The target is the chromosome segregation protein ParM from Enterobacteriaceae.

Target sequence: MNNANMLEDGTEHRLERFSRIQKDALVLLLLCKEKGTAIVPFTRLLGFINSVPDCQVVAESNLRKSLKTLQQNGYVWKYRNKNDLTVSFELTSSGELQATSFRVRRLEAWGQADE

Starting minibinder sequence: MSRRLTMEELFERDHAPFFEPDPPVVAAVPYEVGGVRIEARVAGEDFLGVQADPPRLSRRVARRVFREFRRLVPGFEVSQDVFFLFLEQ

Folding the sequences together gives this model.
């Protein structure tokens, strides 16, 4: 279903459910943006996601599919570098709002777990 | 008795080696060709993102989209063949 309205900033047809990979990608993009890197190469996203110990390795094709769905639904921009064709991603305004929501929920769960 | 770190915790622990500055300029260039709304986003000299609505374009329309892109963003040099990769992805 192609219901993304990428050209309308701040309003979109939202995904009703997000996969774990999609949530991780959005939160990771937000964390990178906070450190000054808003445009993040695909290979760096894949590397960070797969650096988590004891989690199932995320296949490159699964992350590509997840990011394509996020792009089609207006949560990320996809860039290519014209010289080497490598792919990078940046949050849209909607993606930033959604990533912020996921991050807040994770931090609340963390605080409630009380280390 | 260590517990597994979350992705966020690992990021905070290990984040310093990752970061490269974004390109200095990001511009959004919306336009329309043949009833198709296009948004092209450029960053620096090398990064291009193109989104089309509706996303499926005829070859003829795609060529017009590229021609208009060159007119609107003359400083971003890209071949038609490379530009079409941006449209299909």
């Amino acid at each position: 279903m192609n219901n993304a309205n990428m050209l309308e900033d701040g309003t979109e047809h939202r995904l009703e459910r997000f996969s774990r990979i999609q949530k991780d990608a959005l939160v990771l993009l937000l964390l990178c943006k906070e450190k000054g890197t808003a445009i993040v190469p695909f290979t760096r996203l894949l590397g960070f996601i797969n650096s988590v110990p004891d989690c199932q390795v995320v296949a490159e094709s699964n992350l590509r599919k997840s990011l394509k769905t996020l792009q089609q639904n207006g949560y990320v921009w996809k860039y290519r570098n014209k010289n080497d064709l490598t792919v990078s991603f940046e949050l849209t305004s909607s993606g930033e709002l959604q990533a912020t929501s996921f991050r807040v929920r994770r931090l609340e769960a963390w605080g409630q777990a009380d280390e | 008795m260590s517990r597994r770190l979350t992705m966020e915790e690992l990021f905070e622990r290990d984040h310093a080696p990752f970061f490269e500055p974004d390109p200095p300029v990001v511009a959004a260039v919306p336009y329309e060709v043949g009833g198709v709304r296009i948004e092209a986003r450029v960053a620096g000299e090398d990064f291009l993102g193109v989104q089309a609505d509706p996303p499926r374009l005829s070859r003829r329309v795609a060529r017009r989209v590229f021609r208009e892109f060159r007119r609107l963003v003359p400083g971003f040099e890209v071949s038609q063949d490379v530009f079409f990769l941006f449209l299909e992805q």

All structures and binding effects described here come from computational prediction, not from measurement.

The first design combines D22->S and F47->Q in the binder and is predicted to boost binding over the starting sequence. In its loop, S22 keeps the aspartate's hydrogen bonds to the backbone of target A38 and I39, rests against I39 and adds a backbone hydrogen bond with G36. A small, neutral side chain may fit more easily against this stretch of main chain. On strand 3, Q47 meets target Y79 as the phenylalanine did. Neither substitution is tested alone, and both pass into the current lead.

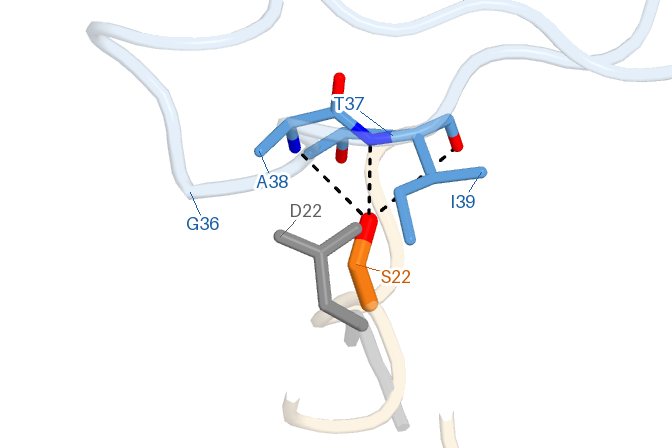
D22->S beside target G36, T37, A38 and I39, with the old side chain in gray, the new one in orange and target residues in blue. These views use one predicted model apiece and draw its polar contacts as dashes; the text goes by what most predictions agree on, which may be fewer bonds.

E39->R, on strand 2, leaves predicted binding about the same and is not retained. Both side chains lie against target W77, which suggests that this contact depends more on their aliphatic stems than on their charge.

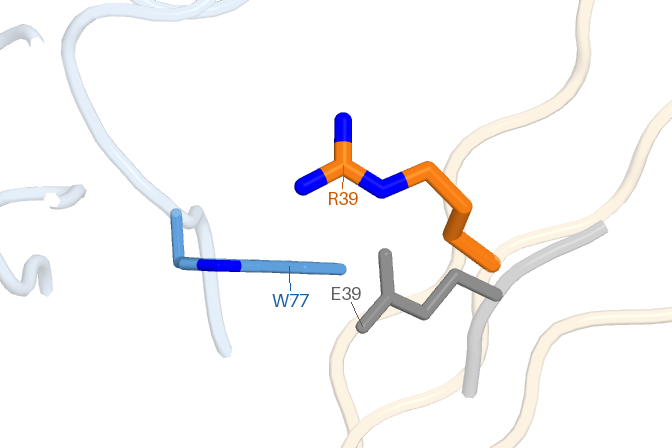
E39->R with target W77.

Pairing R41->H on strand 2 with F76->Q in a loop is strongly disfavored by the calculation. H41 preserves the contacts with target W77 and Y79, including the hydrogen bond to Y79, but loses the salt bridge to E90. Q76 replaces an aromatic contact with target K82 by a hydrogen bond, while the backbone of neighboring binder E77 loses its own bond to that lysine. Either site could be responsible, and the current lead stands.

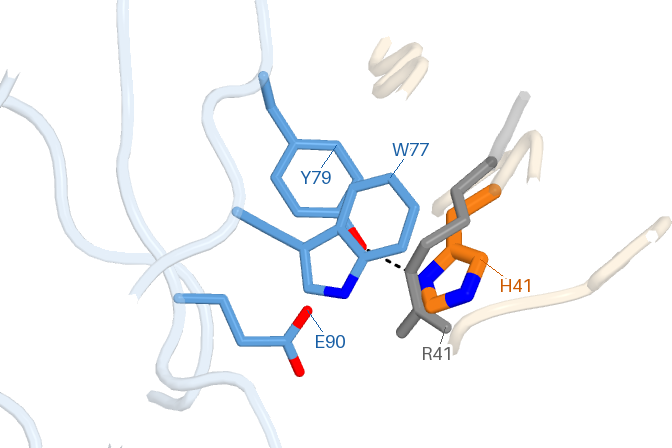
R41->H with target W77, Y79 and E90.

The loop substitution F19->L is favored by the calculation. Leucine maintains the phenylalanine's contacts with target C32 and K35 and also reaches T37 and R44, so the branched side chain probably fits among these residues better than a flat ring. Farther away, binder Q51 gains a hydrogen bond to the backbone of target Q71. L19 joins S22 and Q47 in the current lead.

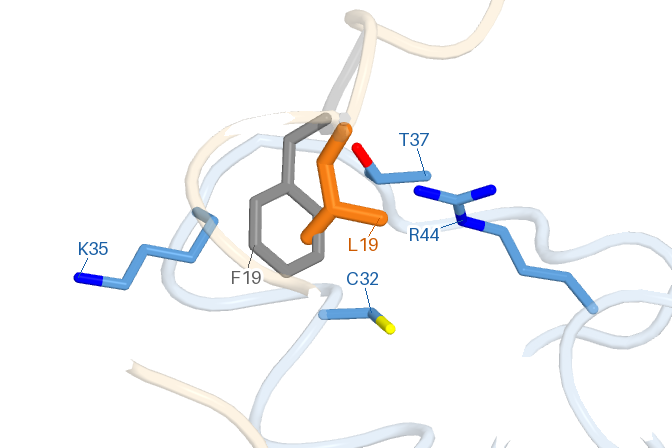
F19->L among target C32, K35, T37 and R44.

Two strand 3 substitutions, Q47->F and Q51->R, together make no appreciable difference to the prediction and are set aside. The restored F47 adds target I39 to the contacts with Y79 and N81, while R51 stays against W77 but gives up the hydrogen bond to Q71. Tolerance of this reversion hints that S22 mattered more in the first design, although the present substitutions could offset each other.

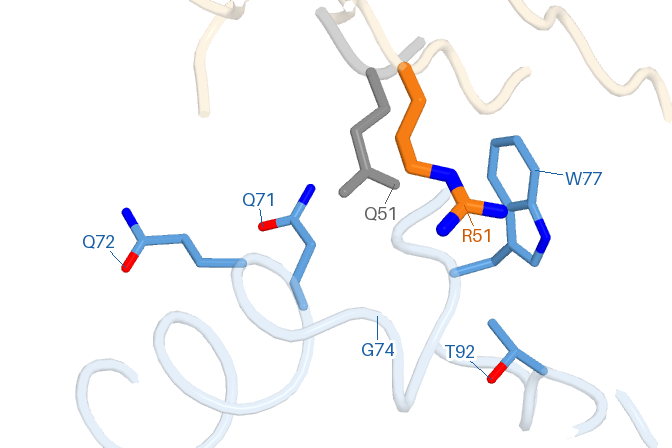
Q51->R with target Q71, Q72, G74, W77 and T92.

With E20->K, modelled binding is essentially unchanged. This loop residue hydrogen bonds to target T37 through its backbone, an interaction that survives reversal of the side chain's charge. The current lead keeps E20.

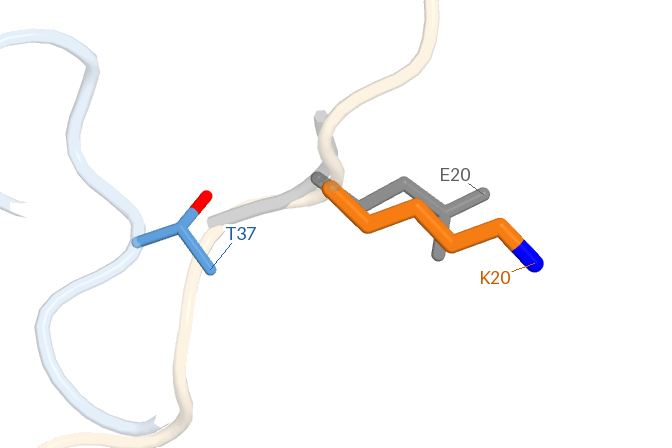
E20->K beside target T37.

E12->D, in helix 1, is neutral in the calculation and is not adopted. Aspartate is one methylene shorter than glutamate but still forms the salt bridge to target K35, whose flexible side chain can presumably accommodate either acid.

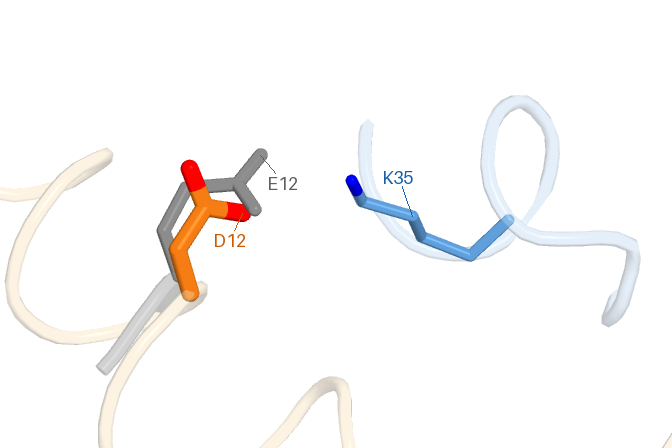
E12->D with target K35.

The design carrying E20->R is predicted to bind about as well as the current lead, which stays in place. As with lysine, the backbone hydrogen bond to target T37 persists. Three long, charged residues thus serve equally here, consistent with a position that contributes mainly through its main chain.

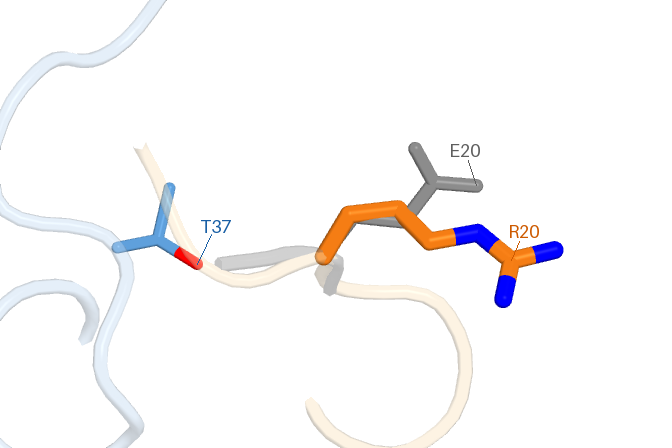
E20->R beside target T37.

On strand 2, A43->L has little net effect on computed binding. The larger side chain reaches target I39 as well as Y79, but binder S22 loses its interactions with target G36 and T37, and binder Q47 no longer rests on Y79. The added bulk seems merely to exchange one set of contacts for another, and A43 is kept.

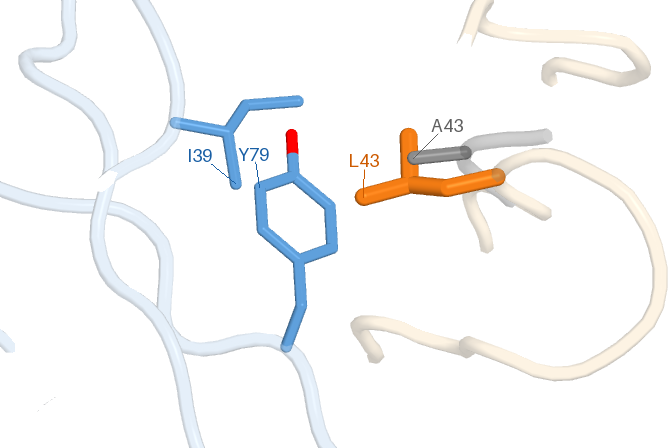
A43->L with target I39 and Y79.

Combining F11->V in helix 1 with L48->Y on strand 3 is predicted to diminish binding. F11 spans target L31, C32, K35 and F48, whereas valine reaches only L31 and F48. Y48 preserves the backbone pairing with target R80 and adds contacts with R80 and K82, although binder F86 loses touch with K82. Poorer filling of the largely hydrophobic patch around binder position 11 is a plausible cause, but the tyrosine may share the blame. Neither substitution is kept.

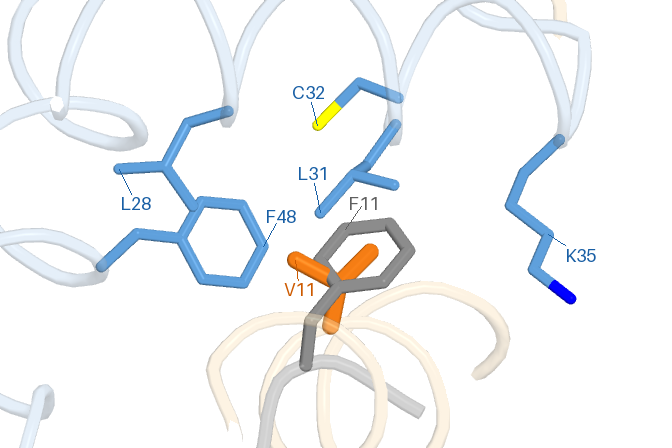
F11->V among target L28, L31, C32, K35 and F48.

The calculation is indifferent to L10->A in helix 1 combined with L85->V in helix 3. Alanine gives up the contacts with target V52 and P53, while binder M7 picks up V52, perhaps compensating in part. Binder V85 lies against target R80 instead of target L85. Neither binder leucine appears indispensable, though both remain in the current lead.

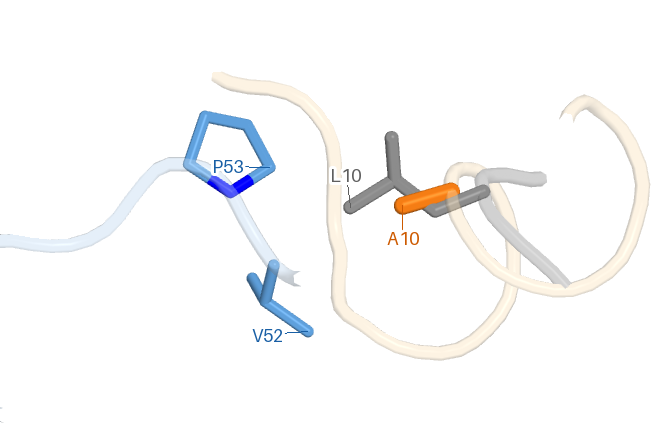
L10->A with target V52 and P53.

R3->M, in the N-terminal loop, leaves the prediction where it was and is not carried forward. The arginine only grazes target W110 and the methionine finds no consistent partner, so there seems little to gain or lose at this peripheral position.

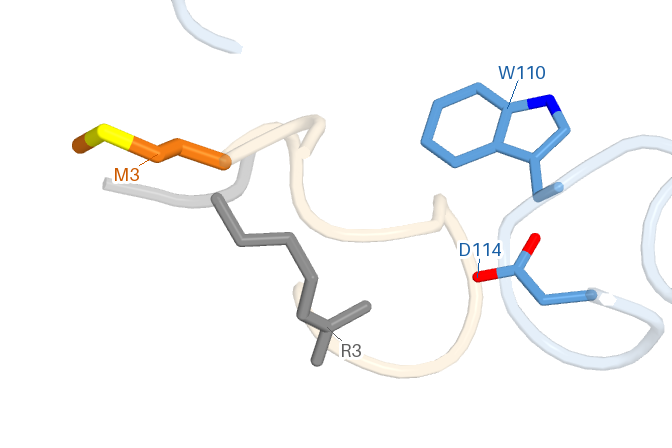
R3->M with target W110 and D114.

In helix 3, F86->M is neither favored nor disfavored. Methionine stays against target R80 and trades K82 for Y79, while binder Q47 gains a hydrogen bond to the backbone of target N81 and binder A43 loses contact with Y79. The aromatic ring appears dispensable, but the current lead is unchanged.

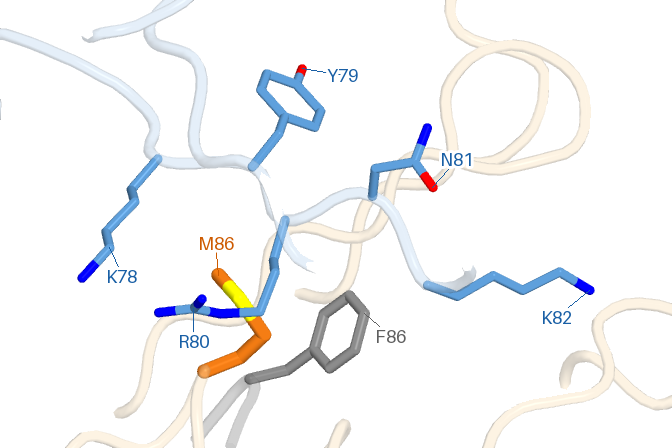
F86->M with target K78, Y79, R80, N81 and K82.

The design with F76->E and L85->G is disfavored by the calculation. E76 forms a salt bridge with target K82, yet the backbone hydrogen bond from binder E77 to K82 disappears, as it did in the design containing Q76. The phenylalanine may therefore help position this loop. G85 loses the contact with target L85 and only brushes K78, and glycine could also destabilize helix 3. The two effects cannot be separated, and both substitutions are dropped.

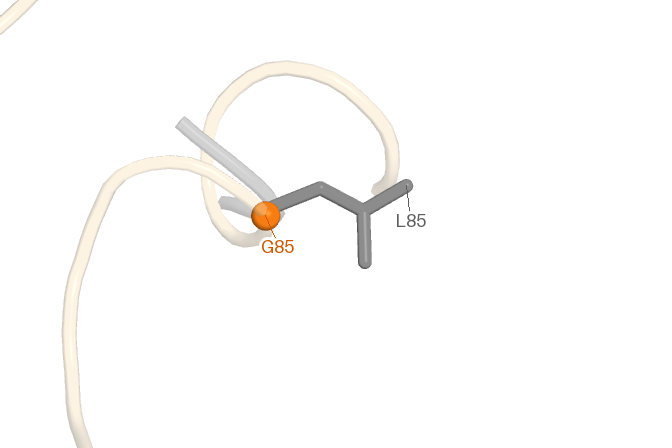
L85->G, with the old binder superimposed on the new pose and no target residue near enough to draw.

F86->A is predicted to boost binding. Alanine itself makes only glancing contact with target K78 and R80, but binder V82 now meets target K82 and L85, and the backbone of binder E88 hydrogen bonds to K78. These gains come with reduced contact between strand 2 and target Y79. A small side chain may let helix 3 settle against the target in a way that neither phenylalanine nor the still bulky methionine fully permits. A86 enters the current lead.

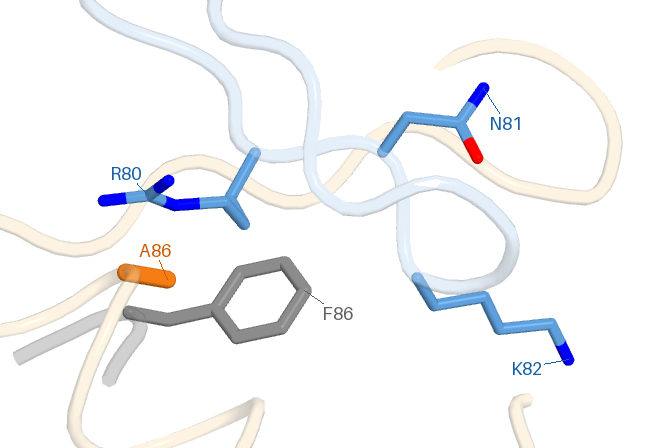
F86->A with target R80, N81 and K82.

Against this lead, D46->N with Q51->R produces no clear change in modelled binding, and neither is retained. On strand 3, N46 keeps the backbone pairing with target K82 while its other hydrogen bond moves from N81 to N83. R51 lies against target W77, as glutamine does. The preserved main-chain pairing may explain this tolerance.

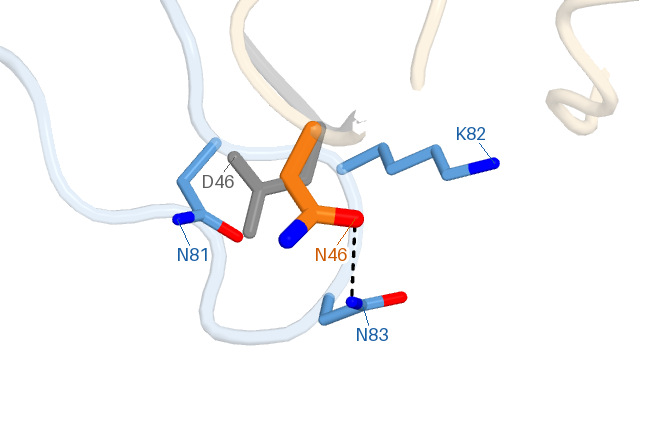
D46->N with target N81, K82 and N83.

R41->I comes out about level with the current lead in the calculation and is not adopted. Isoleucine forfeits the salt bridge to target E90 and the hydrogen bond to Y79, but lies against both W77 and Y79. Hydrophobic contact from a residue well suited to strands may make up the difference. Since the salt bridge is dispensable here, its loss alone is an unconvincing explanation for the large predicted penalty of R41->H with F76->Q.

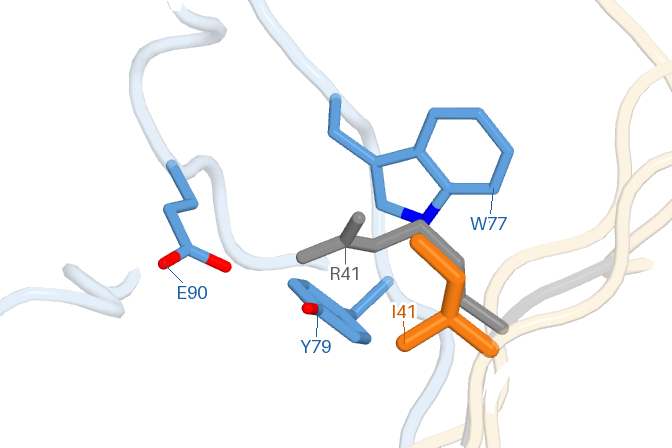
R41->I with target W77, Y79 and E90.

The best design overall carries F19->L, D22->S, F47->Q and F86->A. It is strongly favored over the starting sequence by the calculation, and its interface is predicted with confidence.

Final minibinder sequence: MSRRLTMEELFERDHAPFLEPSPPVVAAVPYEVGGVRIEARVAGEDQLGVQADPPRLSRRVARRVFREFRRLVPGFEVSQDVFFLALEQ

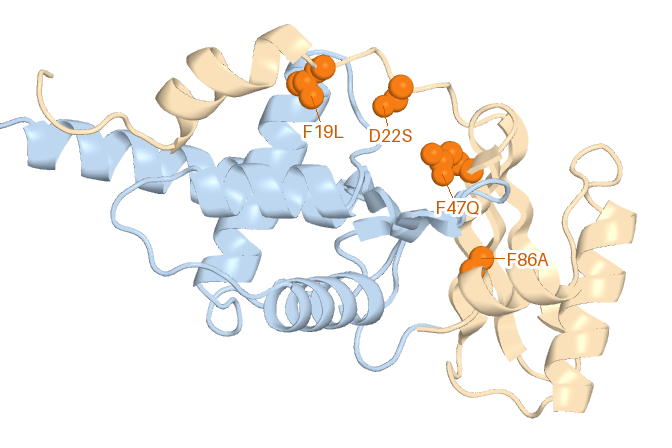
The whole final complex, with the target in pale blue, the binder in pale orange and side chains that differ from the start as orange spheres.

The predictions favor a binder that engages both the helical face of ParM and its strand around W77 to N81. On the helical face, binder M7 and F11 supply large hydrophobic side chains to target V27, L28, L31 and C32, and either acid at binder position 12 pairs with target K35. In the following binder loop, leucine is preferred to phenylalanine at 19, and a small polar serine at 22 appears to suit the target backbone from G36 to I39.

Along the target strand, binder positions 46 and 48 pair through their backbones with target K82 and R80. Binder positions 39, 41, 47 and 51 cover target W77 and Y79 and accept varied side chains, with arginine or isoleucine both serving at 41. Helix 3 does best with a small residue at 86, while 85 accepts leucine or valine. Reversing the charge at 20 or 39 brings no predicted benefit. The changes to avoid, with the caveat that each was disfavored only as part of a pair, are chiefly a polar replacement for F76, a smaller side chain at 11 and glycine at 85, with histidine at 41 and tyrosine at 48 also suspect.